Biochemist: The target is ATP synthase subunit delta from the Patescibacteria group, possibly just one domain of it.

Target sequence: MQTPTLLDVILKNTYIKSDLFRRVGLLKESLEHTFFSGHPHDASQDLFREFLREKGVEGSEDANMILEWGDIAGGFTDGNIHERLANLDAEIKEIPTIIVYIPMLFGAQEYKRLGAWFREQVSPRMVLDIKIDPSVAGGCAFVWKGIYHDFSFKNFMSKHEAELKEAIRIYGRPS

Starting minibinder: MSKRTRRTLFRFMRRVLRRALSGSDDDEDRKVLSPMFALAYALLAASSGEESFDEAFDEAIEFHREIFRQ

Modelled complex:
């Protein structure tokens, strides 16, 4: 049985690399504010809320997640914060990632569905590095292990035109 | 594009995927190709305007499960 790490807690609601870095950055700032202020640990939730209010992000999805993580990520002290954040950074560097080119922005729900599917099929910690590229019309492309894979419809047509035309002719007819 | 034509395209694209997977000697590479194919299908189907991305992605997941039910 494995005990969830702070990174695992963060990843439960974080599927996209940009979201991951933004949220981890906000967590780091909140922790530094708490411990450089000199306030007692028992007041750290109030200090987190105060910082988030001053930052202008109180009430946002990111801020609400940071407050929840503060309760779960207990055990930060002024003596261990740098070591624990360095360990988190090291774990983040080892996250399986894939670069995905899509032609338009998705909403949060679509990224969650896609990310969850990748975690089910590829790796439970996988994070998507989304790049918007309108030139990849009618599909997507991705980079995995440094190799570019073109899954655009145009590429499928150019490589498989005769077979695709035959399949459309046979299976595309009305019944 | 009709639903029947889109399903025919998905079955064709599934056949192409199987050929690509047979050329891979790395199980992790095979695992990545399948969800990328589902994404590509969902984006293509949604661009027709007849389905949402969620509907198209559900179809792609179901076809994926048919392929890899072994």
């Amino acid at each position: 049985m494995q005990t969830p790490t702070l990174l695992d807690v963060i990843l439960k609601n974080t599927y996209i690399k940009s979201d991951l870095f933004r949220r981890v950055g906000l967590l780091k700032e909140s922790l530094e504010h708490t411990f450089f202020s000199g306030h007692p640990h028992d007041a750290s939730q109030d200090l987190f809320r105060e910082f988030l209010r001053e930052k202008g992000v109180e009430g946002s999805e990111d801020a609400n997640m940071i407050l929840e993580w503060g309760d779960i990520a207990g055990g930060f002290t002024d003596g261990n914060i740098h070591e624990r954040l360095a360990n988190l950074d090291a774990e983040i560097k080892e996250i399986p990632t894939i670069i995905v080119y899509i032609p338009m922005l998705f909403g949060a729900q679509e990224y969650k569905r896609l990310g969850a599917w990748f975690r089910e099929q590829v790796s439970p910690r996988m994070v998507l590095d989304i790049k918007i590229d309108p030139s990849v019309a009618g599909g997507c492309a991705f980079v995995w292990k440094g190799i570019y894979h073109d899954f655009s419809f145009k590429n499928f047509m150019s490589k498989h035109e005769a077979e695709l035309k035959e399949a459309i002719r046979i299976y595309g007819r009305p019944s | 594009m009709s639903k029947r034509t889109r399903r025919t395209l998905f079955r064709f694209m599934r056949r192409v995927l199987r050929r690509a997977l047979s050329g891979s000697d790395d199980d992790e590479d095979r695992k990545v190709l399948s969800p990328m194919f589902a994404l590509a299908y969902a984006l293509l189907a949604a661009s027709s305007g007849e389905e949402s991305f969620d509907e198209a992605f559900d179809e792609a997941i179901e076809f994926h499960r048919e392929i890899f039910r072994q």

Every structure and effect here is predicted, and none rests on a binding measurement.

What does round one, V32P/D54R, do for the binder?

Structural biologist: The pair is expected to hurt. Binder D54 forms a salt bridge with target R113, whereas R54 puts one positive charge beside another. P32 trades the target's V122 for I98 and may distort the binder's second helix, where E28 loses its salt bridge to target K145 and D29 its hydrogen bond to target W144. Either change could be responsible, and neither is kept.

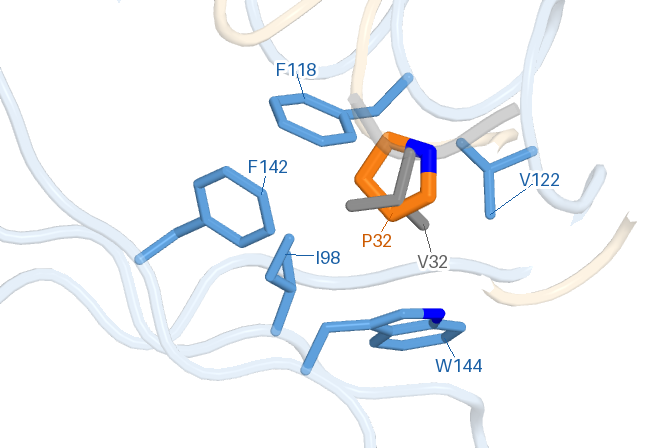
V32P near target I98, V122, F142 and W144, with the old side chain gray, the new one orange and target residues blue, as in every close-up. The close-ups each come from a single predicted structure, whose polar contacts are dashed; the description keeps to bonds found in a majority of the models.

Biochemist: What about A40S?

Structural biologist: It should make little difference. Binder A40 rests against target F151, while serine only grazes that ring, G139 and C140. The hydroxyl finds no steady partner, and the template, our best design so far, keeps alanine.

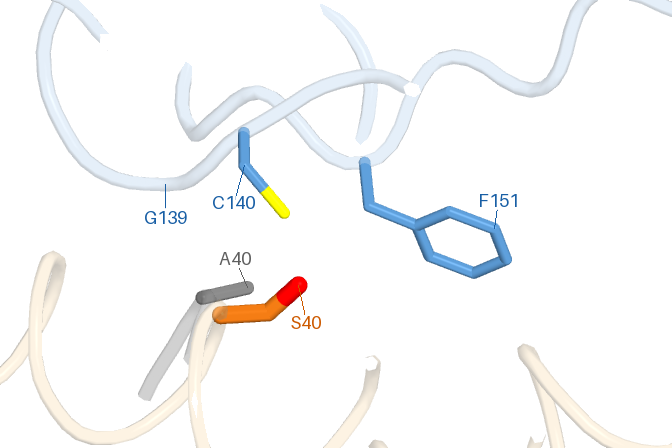
A40S beside target G139, C140 and F151.

Biochemist: And L33Y, in the same helix?

Structural biologist: That comes out about even. Tyrosine preserves the leucine's packing against target F142 and F151 and reaches target H149 with a hydrogen bond. The added contact brings no predicted advantage, so leucine stays.

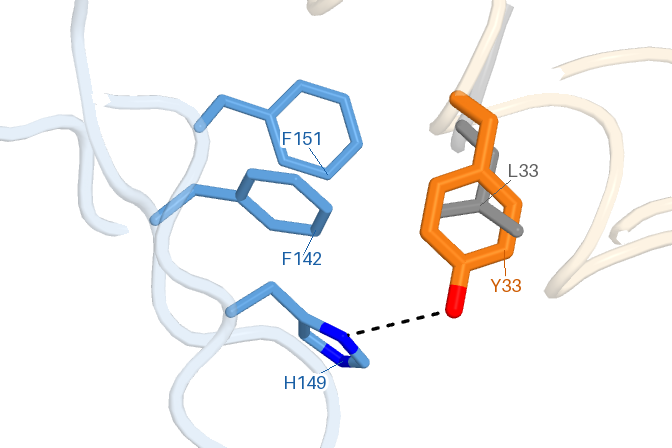
L33Y with target F142, H149 and F151.

Biochemist: How does D54W fare?

Structural biologist: It is expected to hurt. The aspartate, in the binder's third helix, holds target R113 through a salt bridge and a backbone hydrogen bond. With tryptophan, the binder cannot be placed reliably. Both replacements here remove the negative charge, which suggests that pairing with R113 matters. We keep D54.

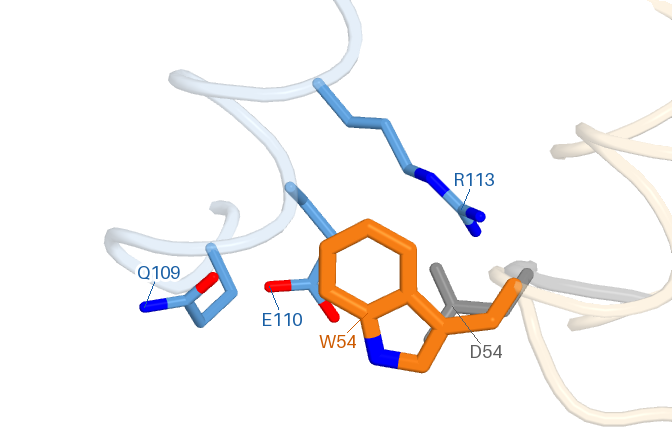
D54W near target Q109, E110 and R113.

Biochemist: What happens with V32A on its own?

Structural biologist: This change is expected to hurt, and is dropped. Valine nestles among target V122, F142 and W144, while the alanine version has no dependable pose. A lone methyl group probably leaves that hydrophobic patch underfilled.

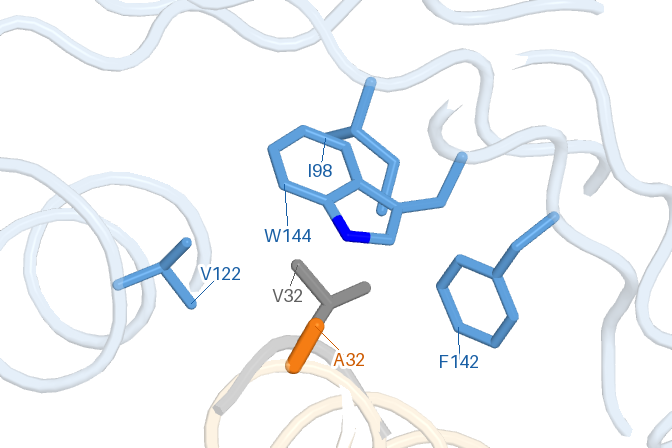
V32A among target I98, V122, F142 and W144.

Biochemist: And L43A?

Structural biologist: We expect it to hurt. Binder L43 lies against target M104, F106 and G139, and trimming it leaves the complex uncertain. Leucine's nonpolar reach seems necessary here, so the template retains it.

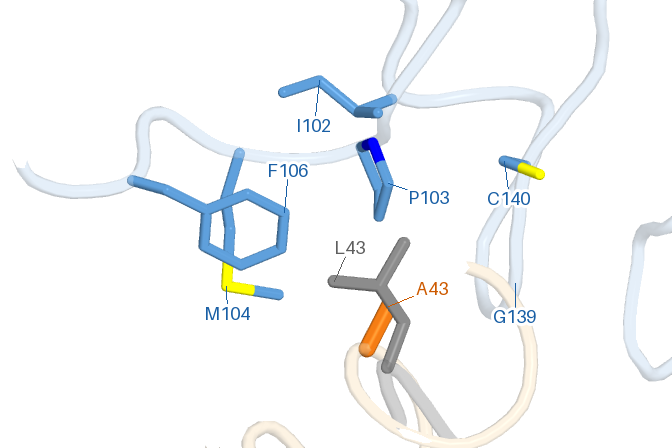
L43A facing target M104, F106, G139 and C140.

Biochemist: What does L39E do?

Structural biologist: Glutamate there is expected to hurt and is rejected. The leucine sits against target F106, L114 and C140, and its replacement yields no trustworthy binding arrangement. The likely problem is the cost of taking a charged group out of water and into greasy surroundings.

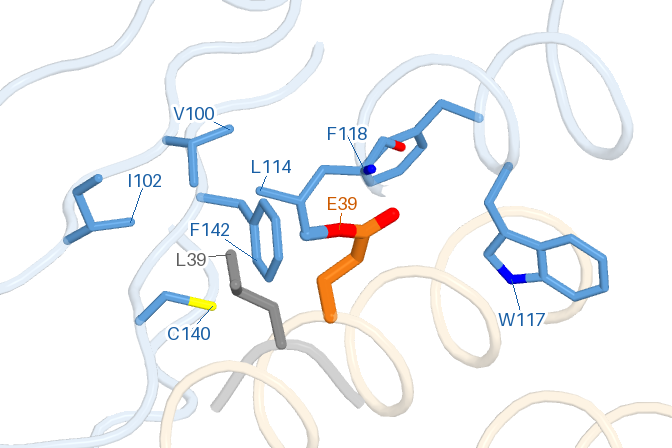
L39E surrounded by target L114, W117, F118 and C140.

Biochemist: Round eight combines V16L/D29W. How does that compare?

Structural biologist: The predicted effect is roughly neutral. L16, in the binder's first helix, touches target F156 and H160 just as valine does. W29 gives up the aspartate's hydrogen bond to target W144 and salt bridge to K145, and leans on F142 and H149 instead. New packing may offset the lost polar contacts, though the changes cannot be judged separately. Neither is adopted.

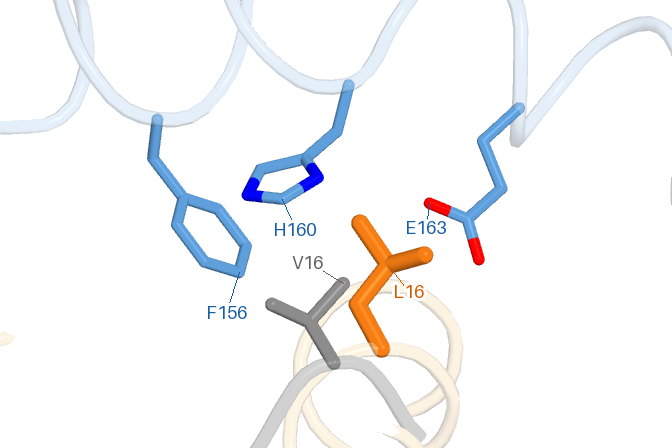
V16L next to target F156, H160 and E163.

Biochemist: What about E28K?

Structural biologist: Reversing that charge is expected to hurt. Binder E28 pairs with target K145, but lysine cannot, and merely brushes target W144. Losing the attraction is the probable cause, so glutamate remains.

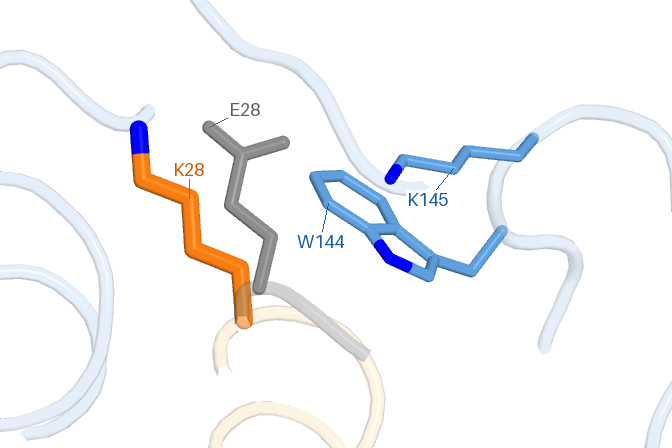
E28K near target W144 and K145.

Biochemist: How does P35F turn out?

Structural biologist: It is expected to help, and becomes the new template. Proline contacts target F118 and Q121, while phenylalanine spreads across L114, W117 and F118. Nearby, binder V32 exchanges target F142 for F118, and binder A40 picks up target G139. The benefit could come from hydrophobic packing, or from replacing a proline, which lacks the backbone NH that a helix normally uses.

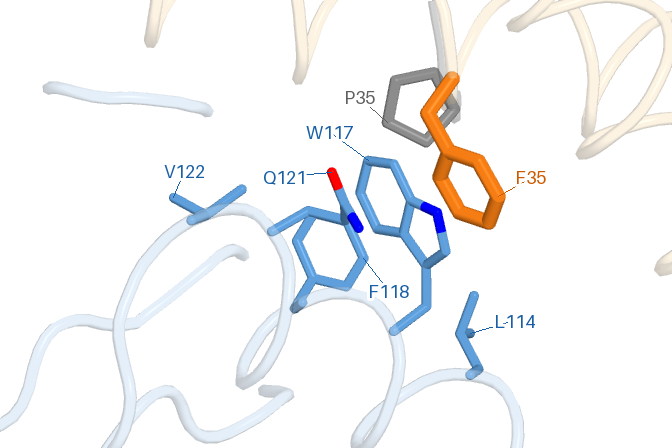
P35F against target L114, W117, F118 and Q121.

Biochemist: On that template, what does T8H do?

Structural biologist: Essentially nothing changes in the predicted binding. The binder's threonine now only skims target A167 and Y171, and histidine settles against the Y171 ring. That closer contact earns no clear benefit, so we leave T8.

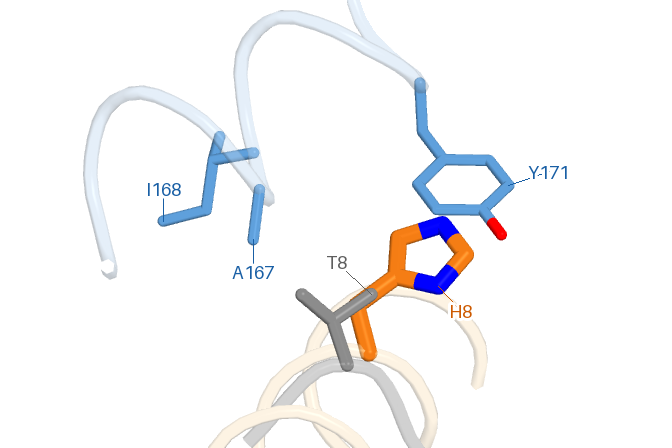
T8H alongside target A167, I168 and Y171.

Biochemist: And V16D/S47E?

Structural biologist: Together they are expected to help, and both enter the template. D16 swaps valine's packing on target F156 for a hydrogen bond to H160. Binder S47 has no lasting partner, whereas the longer glutamate reaches target P103, M104 and G138 and hydrogen-bonds to the G139 backbone. Both carboxylates find plausible polar partners, but neither change appears alone, so the credit stays with the pair.

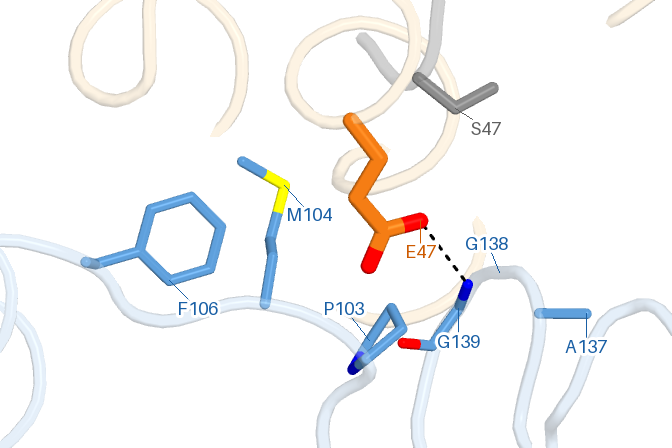
S47E beside target P103, M104, G138 and G139.

Biochemist: What comes of F53L?

Structural biologist: The design holds about level. Leucine meets target F106 and E110 as phenylalanine does, so a ring seems optional. Elsewhere, binder K31 and F57 slip off target W117, and binder D54 comes near the like-charged target E110, with no clear net cost. F53 stays.

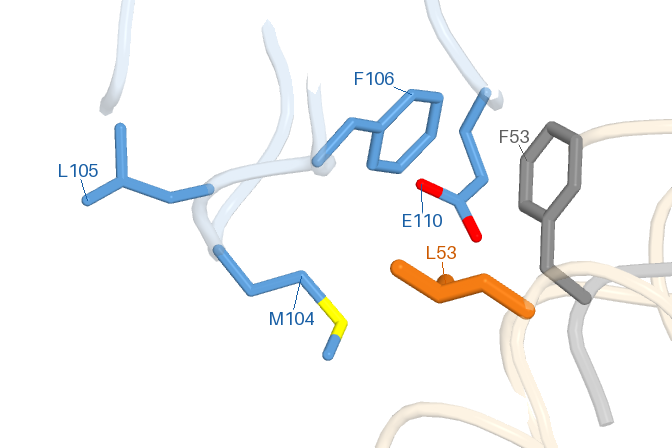
F53L with target M104, F106 and E110.

Biochemist: What about M1V, at the binder's N-terminus?

Structural biologist: No real effect is expected. Both side chains touch target F153. Binder E47 loses target M104, and binder D54 its backbone hydrogen bond to target R113, yet neither loss shifts the outcome. The template keeps methionine.

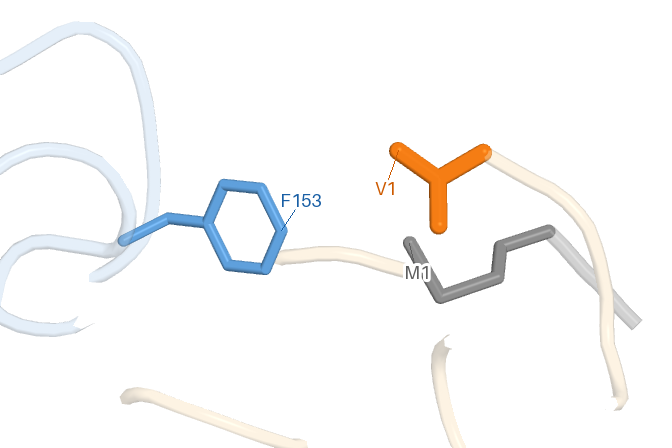
M1V near target F153, with the old binder superimposed on the new pose.

Biochemist: And M13W?

Structural biologist: That is close to a tie. Tryptophan leans on target F156, as methionine does, and its extra bulk finds no further partner. We carry on with M13.

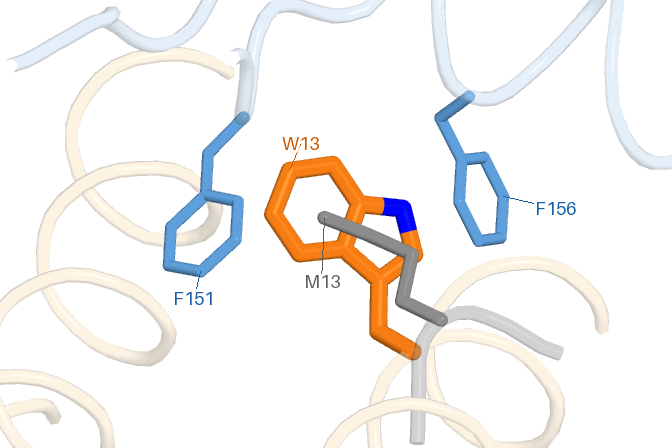
M13W beside target F151 and F156.

Biochemist: How about F12W, next door?

Structural biologist: Predicted binding stays much the same. Binder F12 covers target F156, E163, L164 and A167, and tryptophan holds all of these except A167. Either aromatic ring seems to fit, and the template is unchanged.

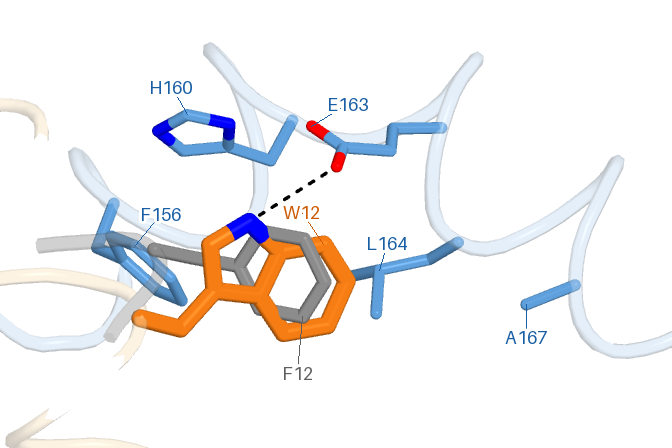
F12W against target F156, E163, L164 and A167.

Biochemist: Round seventeen returns to position 35 with F35V. What happens?

Structural biologist: Valine is expected to help, and joins the template. It keeps target W117 and F118, releases L114 and regains Q121. Binder L39 now packs against target F106 and C140, although binder K31 loses target W117 and a hydrogen bond to the Q121 backbone. Since valine beats phenylalanine, which beats proline, bulk alone cannot explain this position. A compact hydrophobic residue with a normal backbone may let the helix seat better.

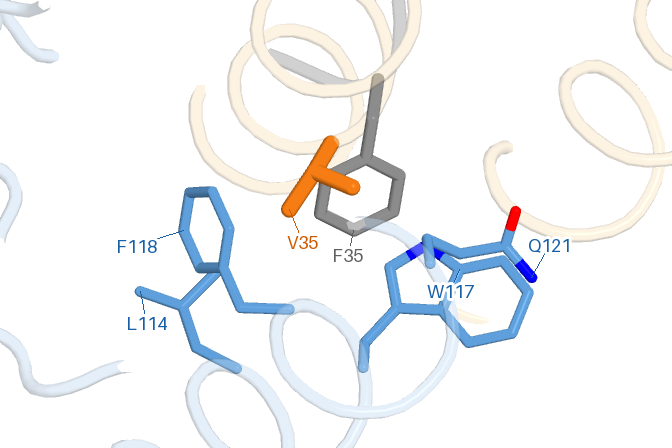
F35V facing target L114, W117, F118 and Q121.

Biochemist: What does T5I/D29V do?

Structural biologist: This pair is expected to hurt badly, and is discarded. I5 touches target I168 just as threonine does. V29 loses the aspartate's links to target W144 and K145 and gains no stable contact, though binder L33 reaches target H149. Position 29 is the likelier culprit: tryptophan there offers replacement packing, and valine offers none. Still, both appear only in pairs, so T5I cannot be cleared.

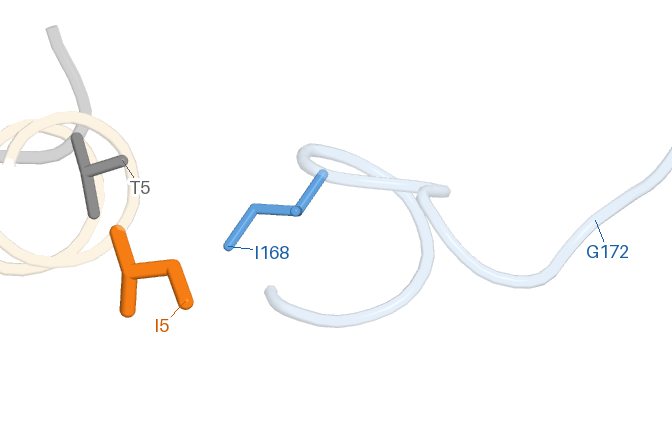
T5I near target I168 and G172.

Biochemist: Which design comes out best overall?

Structural biologist: The template from round seventeen, which carries V16D/P35V/S47E relative to the start. It is predicted to be far better than the starting design, with a confidently modelled interface. In that model, binder D16 also forms a salt bridge with target K159, while E47 shows no steady contact, leaving its contribution uncertain.

Final sequence: MSKRTRRTLFRFMRRDLRRALSGSDDDEDRKVLSVMFALAYALLAAESGEESFDEAFDEAIEFHREIFRQ

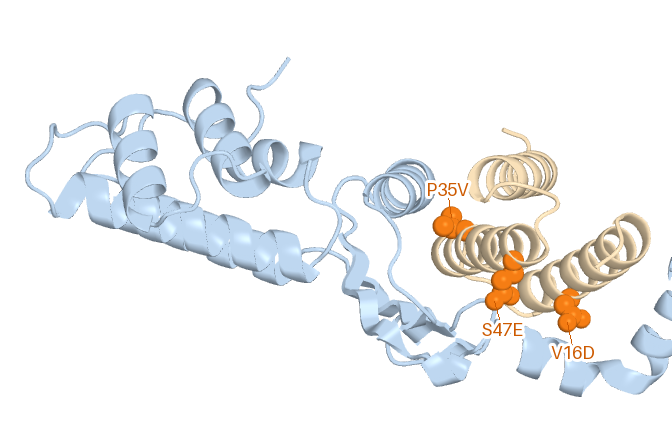
The whole final complex, with the target pale blue, the binder pale orange and the side chains that differ from the start as orange spheres.

Biochemist: So what does this target want from a binder?

Structural biologist: The predictions favor a hydrophobic face on the binder's second helix, flanked by well-placed charges. Binder V32 fits against target F118, V122 and W144, L39 against F106, L114 and C140, and L43 against F106 and G139. At binder position 35, valine does best of the residues tried against target W117 and F118. Binder M36 also packs widely, including on target F142 and F151, but is never varied.

Around that core, the predictions favor acidic binder residues: E28 and probably D29 facing target K145, D54 facing target R113, and D16 with E47 as a pair. The binder's first helix covers target F156 and L164, and its third covers target W117, but larger rings at binder positions 12 and 13 add no expected benefit.

The changes to avoid, by these predictions, are shrinking binder positions 32 or 43 to alanine, putting an acid at 39, keeping proline at 35, and removing the acids that face the target's K145 and R113 with nothing to replace their contacts.